The target is an ester cyclase from Pseudonocardia.

Target sequence: MDDVQLVRNEFEAWNSRNLDGWLAHYSDKSVFDVPGGVHLEGLDGAHMFWGGYQNGFPDNRVVERRLFGQNGQVLLEAVFEGTHTGPLPTPDGQMIEATGKPVRVPFCGLYLVENGVITGHTLYFDQLDMLTQLGLMS

Starting minibinder: MRRRFSRRSRRRARRELRRILRELLRRVERGGSLRDLIRIALRLFRVTDDAESYSWVYKIYQQIKQGQSPRSIARLIREFLREL

A model of the two together, with the target as the first chain:
């Protein structure tokens, strides 16, 4: 399986709420970098990442825009669509209670793939845009 | 109708959550190192299976990471244990 298809399988498992299938793409060597200076490591970090978004937006979908890669690096450009109906953690350690607001947040994910395992997952999106859509700015 | 093993997995997760929380509480009260407390707290995320438990675990983890007082951390752990 090439690295691009491996990454597509990963977010398809995410969209299916298949935790075990999603985790199978990661290992204890994996690292996650999330906006707000959040750095997570290993399968413990993977569980933390999963729960943060899946609990906050139980109906979310990652909608592919572009997916390409070379030399163990895969870039996903996508839109995160969901409704904020659960608790959402912030990088400063707080929980934002459900606002009921829909979000449509463009993002990029950079994946480093080694030997069929995602060893790096860096997420980029505009946090101000997301907070504005949630009605939490001004 | 829910699968029977899913119900068993949830009960097992809740028991393990209590076990790790009690271990963490003991280490907090005895003045465990920040590194050790973080390592134990991170294990909790593997056994949270609903949004409420995740929220409690996230708050506990963040208090430890931010260097909050052992008394504050212990109080939060005890509050979560009472909700379980």
């Amino acid at each position: 399986m090439d690295d691009v298809q491996l990454v597509r399988n990963e977010f398809e498992a995410w969209n299916s709420r298949n935790l075990d299938g999603w985790l199978a793409h990661y290992s204890d060597k994996s690292v996650f970098d999330v906006p707000g200076g959040v750095h997570l490591e290993g399968l413990d970090g993977a569980h933390m990442f999963w729960g943060g978004y899946q609990n906050g937006f139980p109906d979310n979908r990652v909608v592919e825009r572009r997916l390409f890669g070379q030399n163990g690096q895969v870039l996903l450009e996508a839109v995160f669509e969901g409704t904020h109906t659960g608790p959402l953690p912030t990088p400063d350690g707080q929980m934002i209670e459900a606002t009921g607001k829909p979000v449509r947040v463009p993002f990029c994910g950079l994946y480093l793939v080694e030997n069929g395992v995602i060893t790096g997952h860096t997420l980029y999106f505009d946090q101000l845009d997301m907070l504005t859509q949630l009605g939490l700015m001004s | 109708m829910r699968r029977r093993f899913s119900r068993r997995s949830r009960r097992r997760a809740r028991r393990e959550l209590r076990r790790i929380l009690r271990e963490l509480l003991r280490r907090v009260e005895r003045g465990g190192s920040l590194r050790d407390l973080i390592r134990i707290a991170l294990r909790l995320f593997r056994v949270t299976d609903d949004a409420e438990s995740y929220s409690w675990v996230y708050k506990i983890y963040q208090q430890i990471k931010q260097g909050q007082s052992p008394r504050s951390i212990a109080r939060l752990i005890r509050e979560f244990l009472r909700e379980l």

All structures and binding effects here are computed predictions, not laboratory measurements.

In your opinion, do the binder changes F45I, R46Y and A51G push predicted affinity up or down?

Result: Far down, with no reliable binding arrangement found. In the starting binder's second helix, Phe45 rests on target His47 and Met48, and Arg46 forms salt bridges with target Asp28 and Asp44. Ala51, in the third helix, touches target Asn55 and Pro87. Losing a ring, a charge and a methyl group together probably removes too much support.

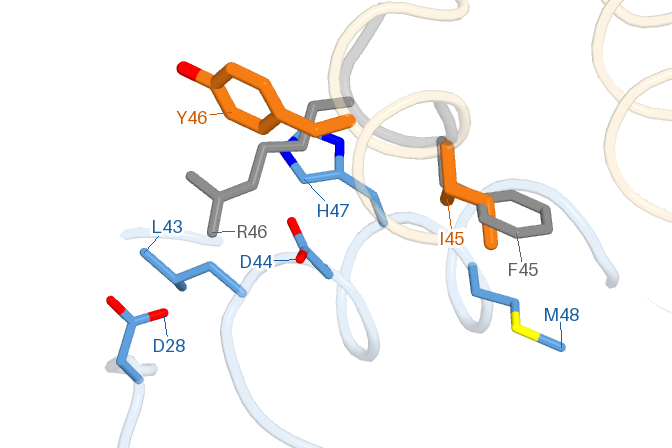
R46Y and F45I, overlaid on the earlier pose near target Asp28, Asp44, His47 and Met48, with old side chains gray, new ones orange and target residues blue. Each close-up shows one of several predicted models, with close polar atoms joined by dashes; only those that persist from model to model count as bonds in the text.

How would R27A, Q66F and A74R change modelled engagement with the target?

Result: They weaken it. Gln66, in the third helix, gives up a hydrogen bond to the backbone of target Asp92, and the phenylalanine only grazes that loop. Binder Phe45, Arg46 and Tyr54 also lose contacts. Positions 27 and 74 make no lasting contact, though they could act indirectly.

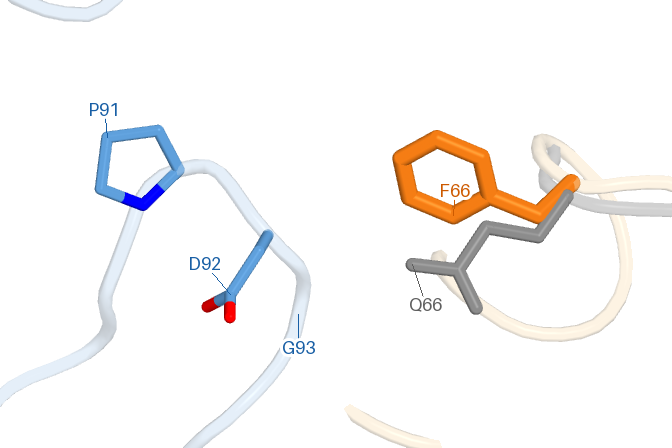
Q66F beside target Pro91, Asp92 and Gly93.

How would you characterise the predicted effect of A51V, Y54W and Y58F on binding?

Result: Unfavourable. Val51 keeps alanine's contacts, and Trp54 reaches further, to target Pro89 and Met95. However, the third helix loses its tyrosines' hydrogen bonds to the target backbone: from Tyr54 to Met48 and Gly52, and from Tyr58 to Thr90. Extra nonpolar contact apparently cannot replace them.

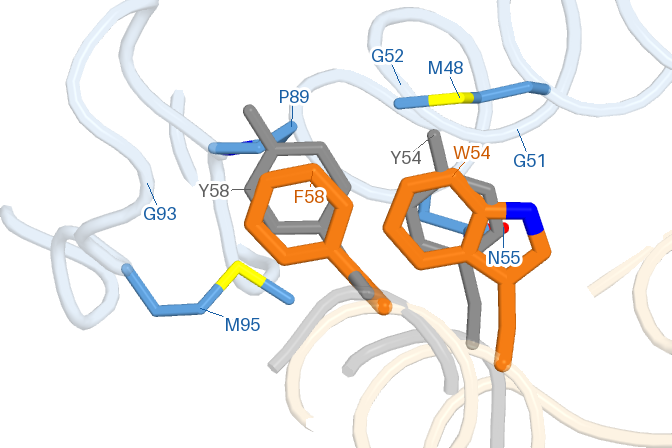
Y54W and Y58F near target Met48, Gly52, Pro89 and Met95.

If we make Q62G, Q66F and Q68K, do we lose predicted affinity?

Result: No, we gain it, and this mutant becomes the best design so far. Phe66 now lies against target Asp92, and binder Tyr58 adds contact with target Gln94. Gly62 only brushes target Gly93, while the loop residue Lys68 makes no lasting contact. Since Q66F fared worse in other company, removing the side chain at 62 may give the ring room.

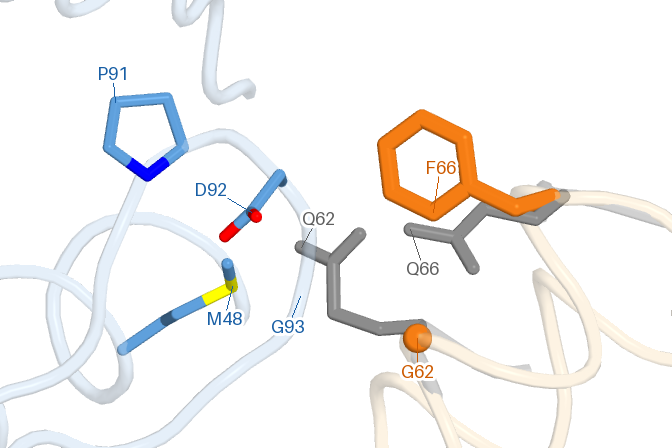
Q66F and Q62G beside target Pro91, Asp92 and Gly93.

Is adding R4F, F45K and F66N a predicted upgrade?

Result: No, a steep downgrade, with no dependable pose. Binder Arg4 had touched target Leu19 and paired with target Asp20. Lysine at 45 offers a charge where a ring covered target His47 and Met48, probably a poor match, and position 66 loses its ring too.

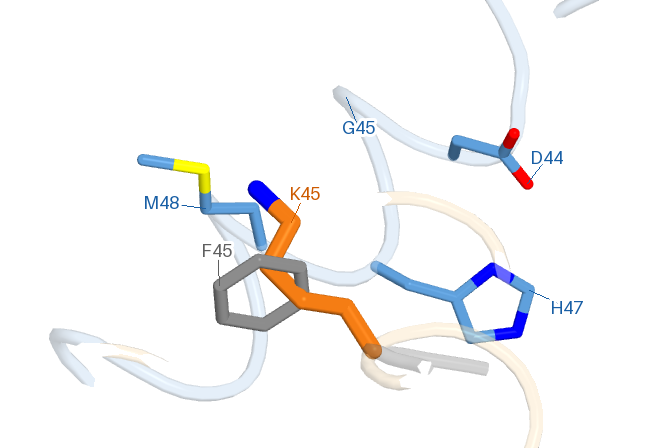
F45K, overlaid on the earlier pose near target Asp44, His47 and Met48.

Would you expect D50S, A51I and Y58K to raise or lower affinity?

Result: Predicted affinity drops sharply, and the binder finds no convincing placement. Asp50, in a loop, had hardly touched the target, and isoleucine adds bulk at Ala51's site. The likeliest loss is Tyr58, which spans target Met48, Pro89, Gly93, Gln94 and Met95. A flexible, charged lysine is a poor imitation of that broad ring.

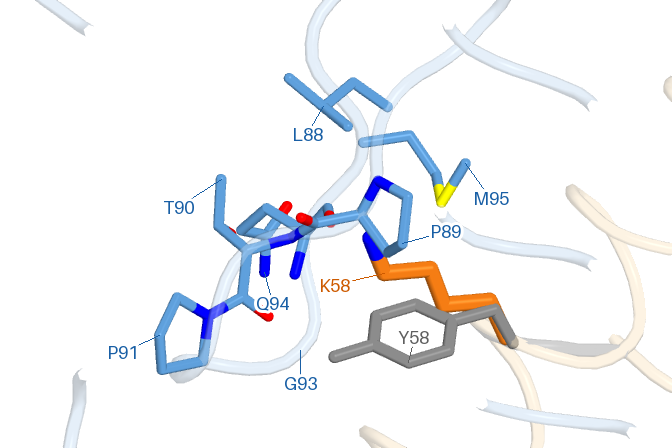
Y58K, overlaid on the earlier pose near target Pro89, Thr90 and Met95.

What would A13F, R27A and V47F do to modelled engagement?

Result: They strengthen it, and this mutant replaces the best design so far. Positions 13 and 27 in the first helix and 47 in the second make no lasting target contact, before or after, and binder Leu42 even loosens against target Asp44. The contacts do not explain the gain; better packing within the binder is one possibility.

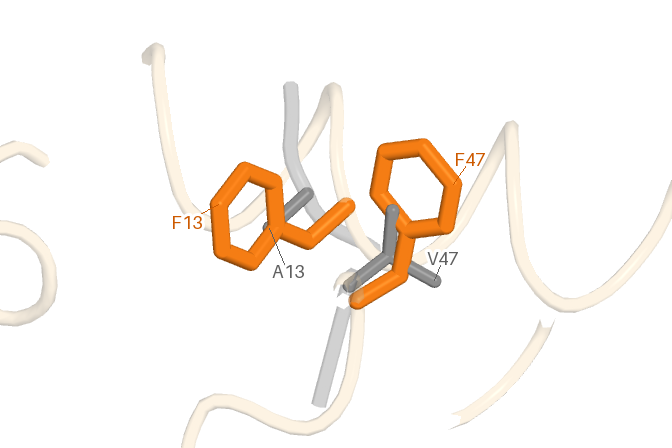
A13F and V47F, with no target residue near enough to draw.

How would you describe the predicted effect of R3Q, R46N and Y58S?

Result: Strongly unfavourable, with no trustworthy pose. Binder Arg3 only skimmed target Leu19, but the other changes remove substantial contacts. Neutral Asn46 cannot form a salt bridge with target Asp44, and serine is too short to cover Tyr58's patch.

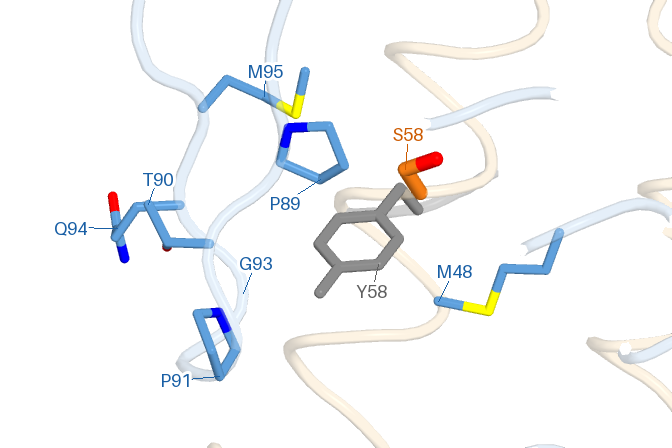
Y58S near target Met48, Pro89, Thr90 and Met95.

Do A51L, S55N and F66N cost us predicted affinity?

Result: Yes, it falls a long way. Leu51 loses target Pro87, and binder position 55 shifts from target Met95 to Pro87. Asn66 hydrogen-bonds to the backbone of target Asp92, but Phe66 had covered Pro91 through Gly93. Both binder tyrosines at 54 and 58 also shed a contact, suggesting a poorer fit along the third helix.

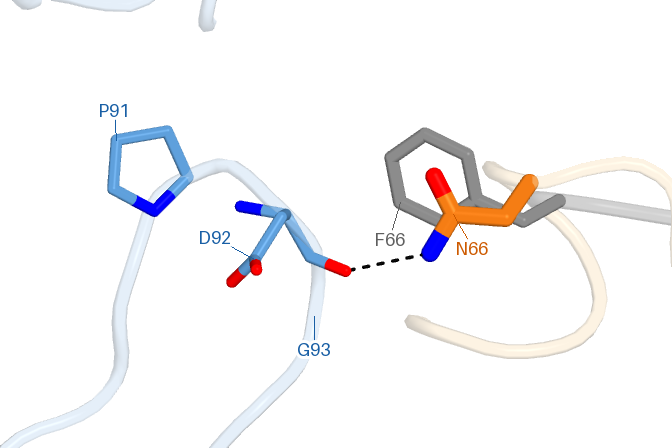
F66N beside target Pro91, Asp92 and Gly93.

Does the model count M1L, L42H and F66L as an upgrade?

Result: No, a downgrade. Position 1 makes no lasting contact, and His42 sits closer against target Asp44 and Met48 than leucine did. But Leu66 only grazes target Asp92, and binder Tyr58 loses target Met48. The target's loop seems to prefer a flat ring to a branched side chain.

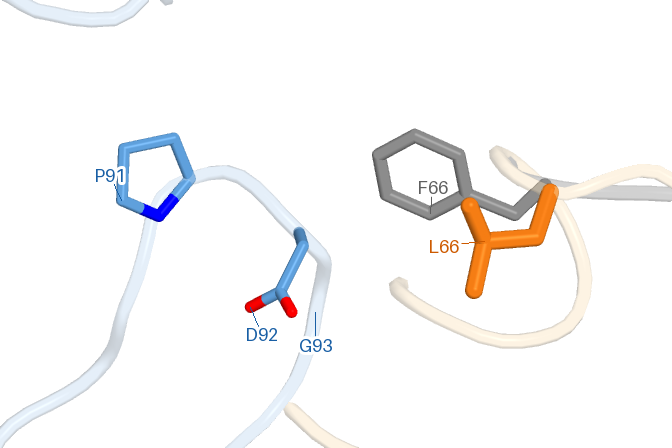
F66L beside target Pro91, Asp92 and Gly93.

Which way do you think R2F, R3H and Y58R move predicted affinity?

Result: Steeply down, leaving no reliable pose. The binder's Arg2 and Arg3 had little or no target contact, so suspicion falls on position 58. Arginine has reach and can donate hydrogen bonds, but it brings a charge to a largely nonpolar patch.

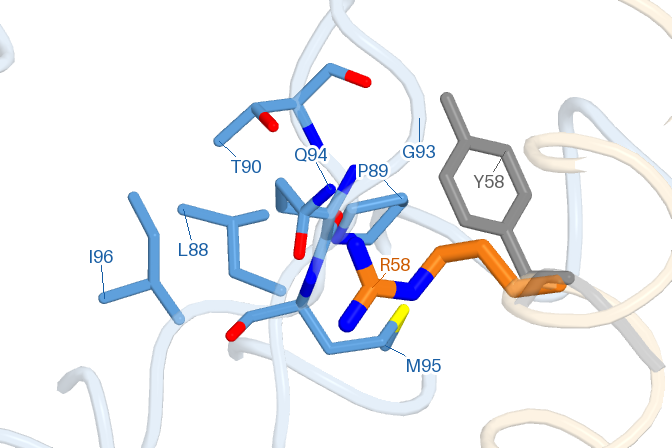
Y58R, overlaid on the earlier pose near target Pro89, Thr90 and Met95.

How would R4H, R43E and Y61K alter predicted engagement?

Result: They weaken it greatly. Lys61, in the third helix, still touches target Met48 and adds a salt bridge with target Asp44, yet that does not rescue the mutant. Glu43 loses arginine's faint contact with the same aspartate and may repel it, while binder Phe66 loses target Gly93. Position 4 has no lasting contact in either design.

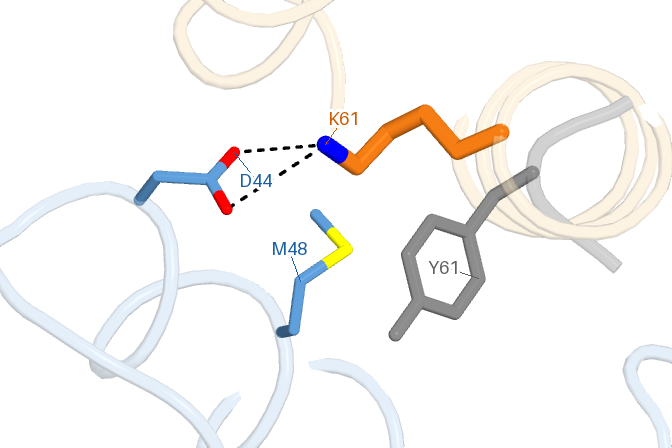
Y61K near target Asp44 and Met48.

Characterise the modelled effect of L42K, S55Y and Y58I on binding.

Result: Very unfavourable. Lys42 touches target Asp44 without forming a salt bridge, and Tyr55 adds target Pro87. Ile58 keeps only target Pro89 and Met95 and cannot hydrogen-bond to Thr90 as tyrosine did. Binder Ala51 and Tyr54 lose contacts too. Being hydrophobic seems insufficient at 58.

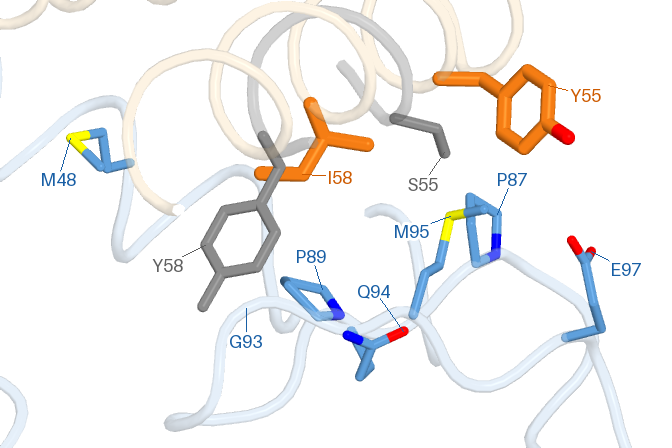
Y58I and S55Y near target Pro87, Pro89 and Met95.

If we make R3K, F47Y and S55T, is predicted affinity lost?

Result: No, it stays about level, and the best design so far is retained. Thr55 touches target Met95 just as serine did, consistent with room for a small polar side chain. Lys3 gives up only a faint contact with target Leu19, and binder position 47 stays off the interface.

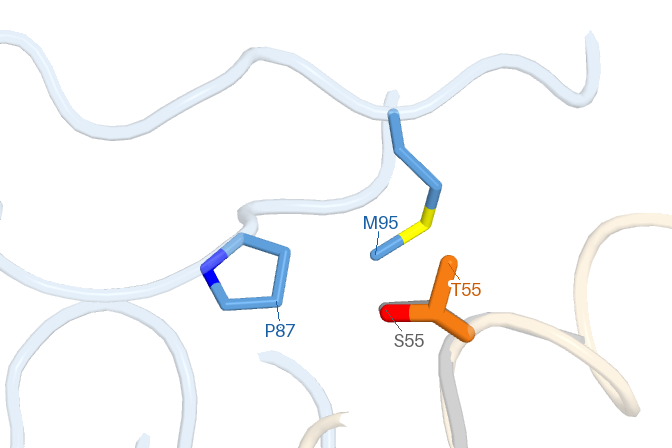
S55T near target Pro87 and Met95.

Are R43A, F45L and R46K a predicted upgrade?

Result: No, a large downgrade. Ala43 still brushes target Asp44, and Leu45 keeps target His47 and Met48. Lys46 preserves the charge but loses the salt bridge, only skimming target Asp44 and His47. Arginine's longer reach and flat tip may matter, as may the missing ring at 45.

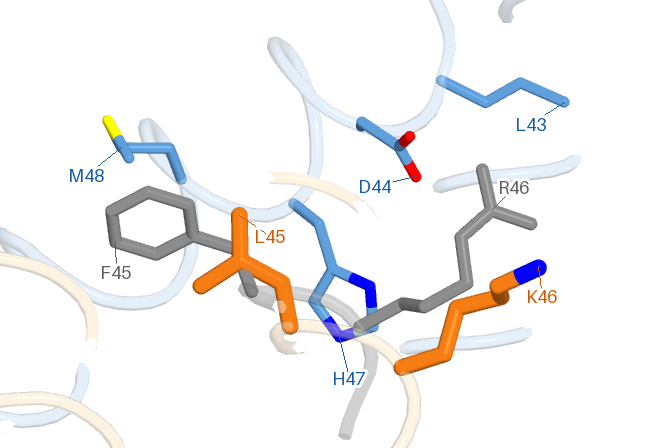
F45L and R46K near target Asp44, His47 and Met48.

What is your view: do R3F, A51Q and Y58S send predicted affinity up or down?

Result: A long way down. Phe3 makes no lasting contact, while Gln51 gains a hydrogen bond to the backbone of target Asn55. Ser58, however, only brushes target Pro89 and Met95, and binder Tyr54 trades its packing on target Met48 for Asn55 and Pro89. These gains apparently cannot make up for the missing ring.

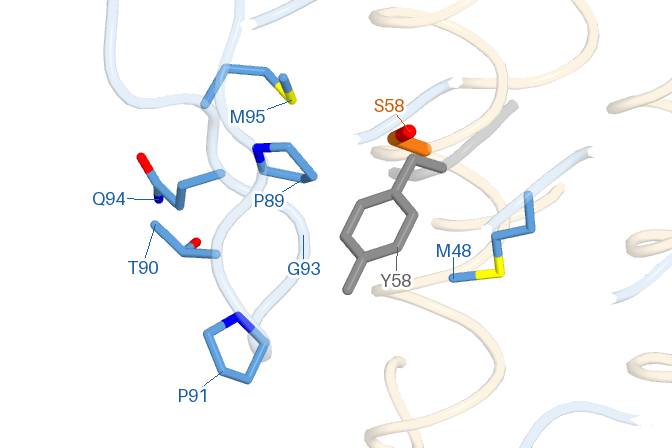
Y58S near target Pro89, Thr90, Gly93 and Met95.

How would F45W, Y54W and Y58S affect modelled engagement?

Result: They weaken it severely, and no credible pose emerges. All three original binder rings touch target Met48. Enlarging two and removing the third probably spoils their joint fit, besides removing the tyrosine hydroxyls.

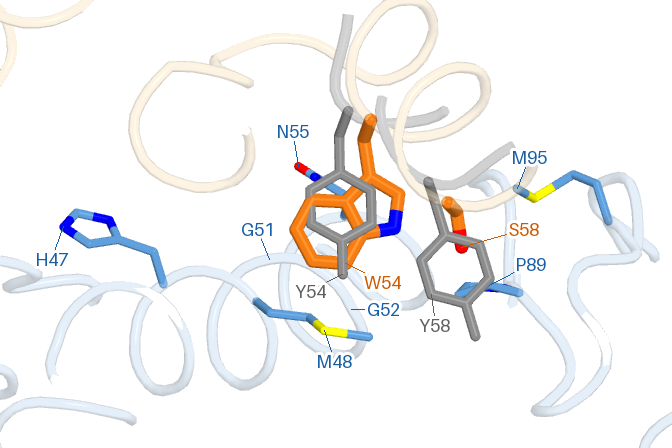
Y54W and Y58S near target Met48, Gly52, Pro89 and Met95.

How would you judge the predicted effect of M1I, F45W and F66S?

Result: Highly unfavourable. Position 1 again makes no lasting contact. Trp45 keeps target Met48 but loses His47, Ser66 has no lasting hold on the target's loop, and binder Tyr58 loses target Met48. A larger ring at 45 evidently does not offset these losses.

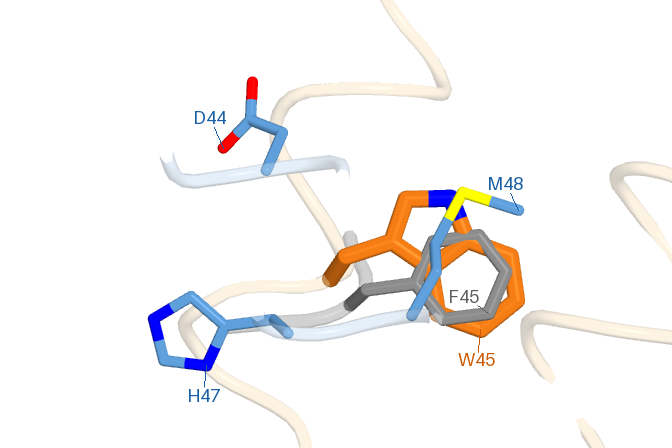
F45W near target Asp44, His47 and Met48.

The best design overall carries A13F, R27A, V47F, Q62G, Q66F and Q68K. It is predicted to bind far better than the starting binder, with a confidently modelled interface.

Final sequence: MRRRFSRRSRRRFRRELRRILRELLRAVERGGSLRDLIRIALRLFRFTDDAESYSWVYKIYGQIKFGKSPRSIARLIREFLREL

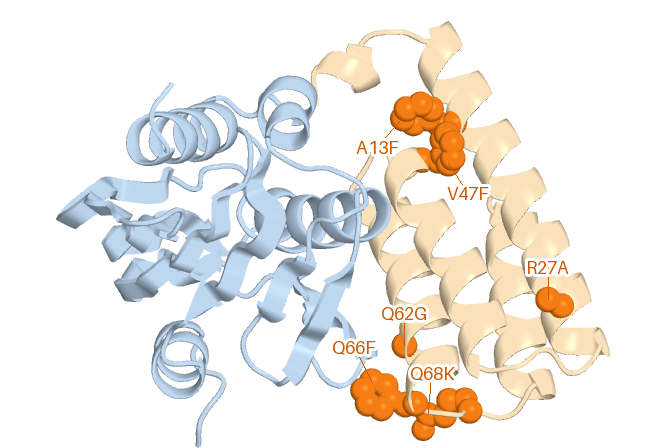
The final complex, with the target pale blue, the binder pale orange and side chains that differ from the start as orange spheres.

Because changes came in threes, each position's preference is an inference. The predictions favor an aromatic cluster of binder Phe45, Tyr54, Tyr58 and Tyr61 around target Met48. Tyrosine suits 54 and 58 because it combines broad packing with hydrogen bonds to the target backbone. They also favor arginine at 46 for target Asp44, alanine at 51 against target Asn55 and Pro87, and serine or threonine at 55 against target Met95, which binder Lys59 also touches. Phenylalanine at 66, alongside glycine at 62, covers the target from Pro91 to Gly93.

The predictions argue against replacing these rings with small, branched or charged side chains, enlarging 45 or 54 to tryptophan, and assuming lysine can stand in for Arg46. A new hydrogen bond or salt bridge is not expected to repay the loss of a well-fitted ring.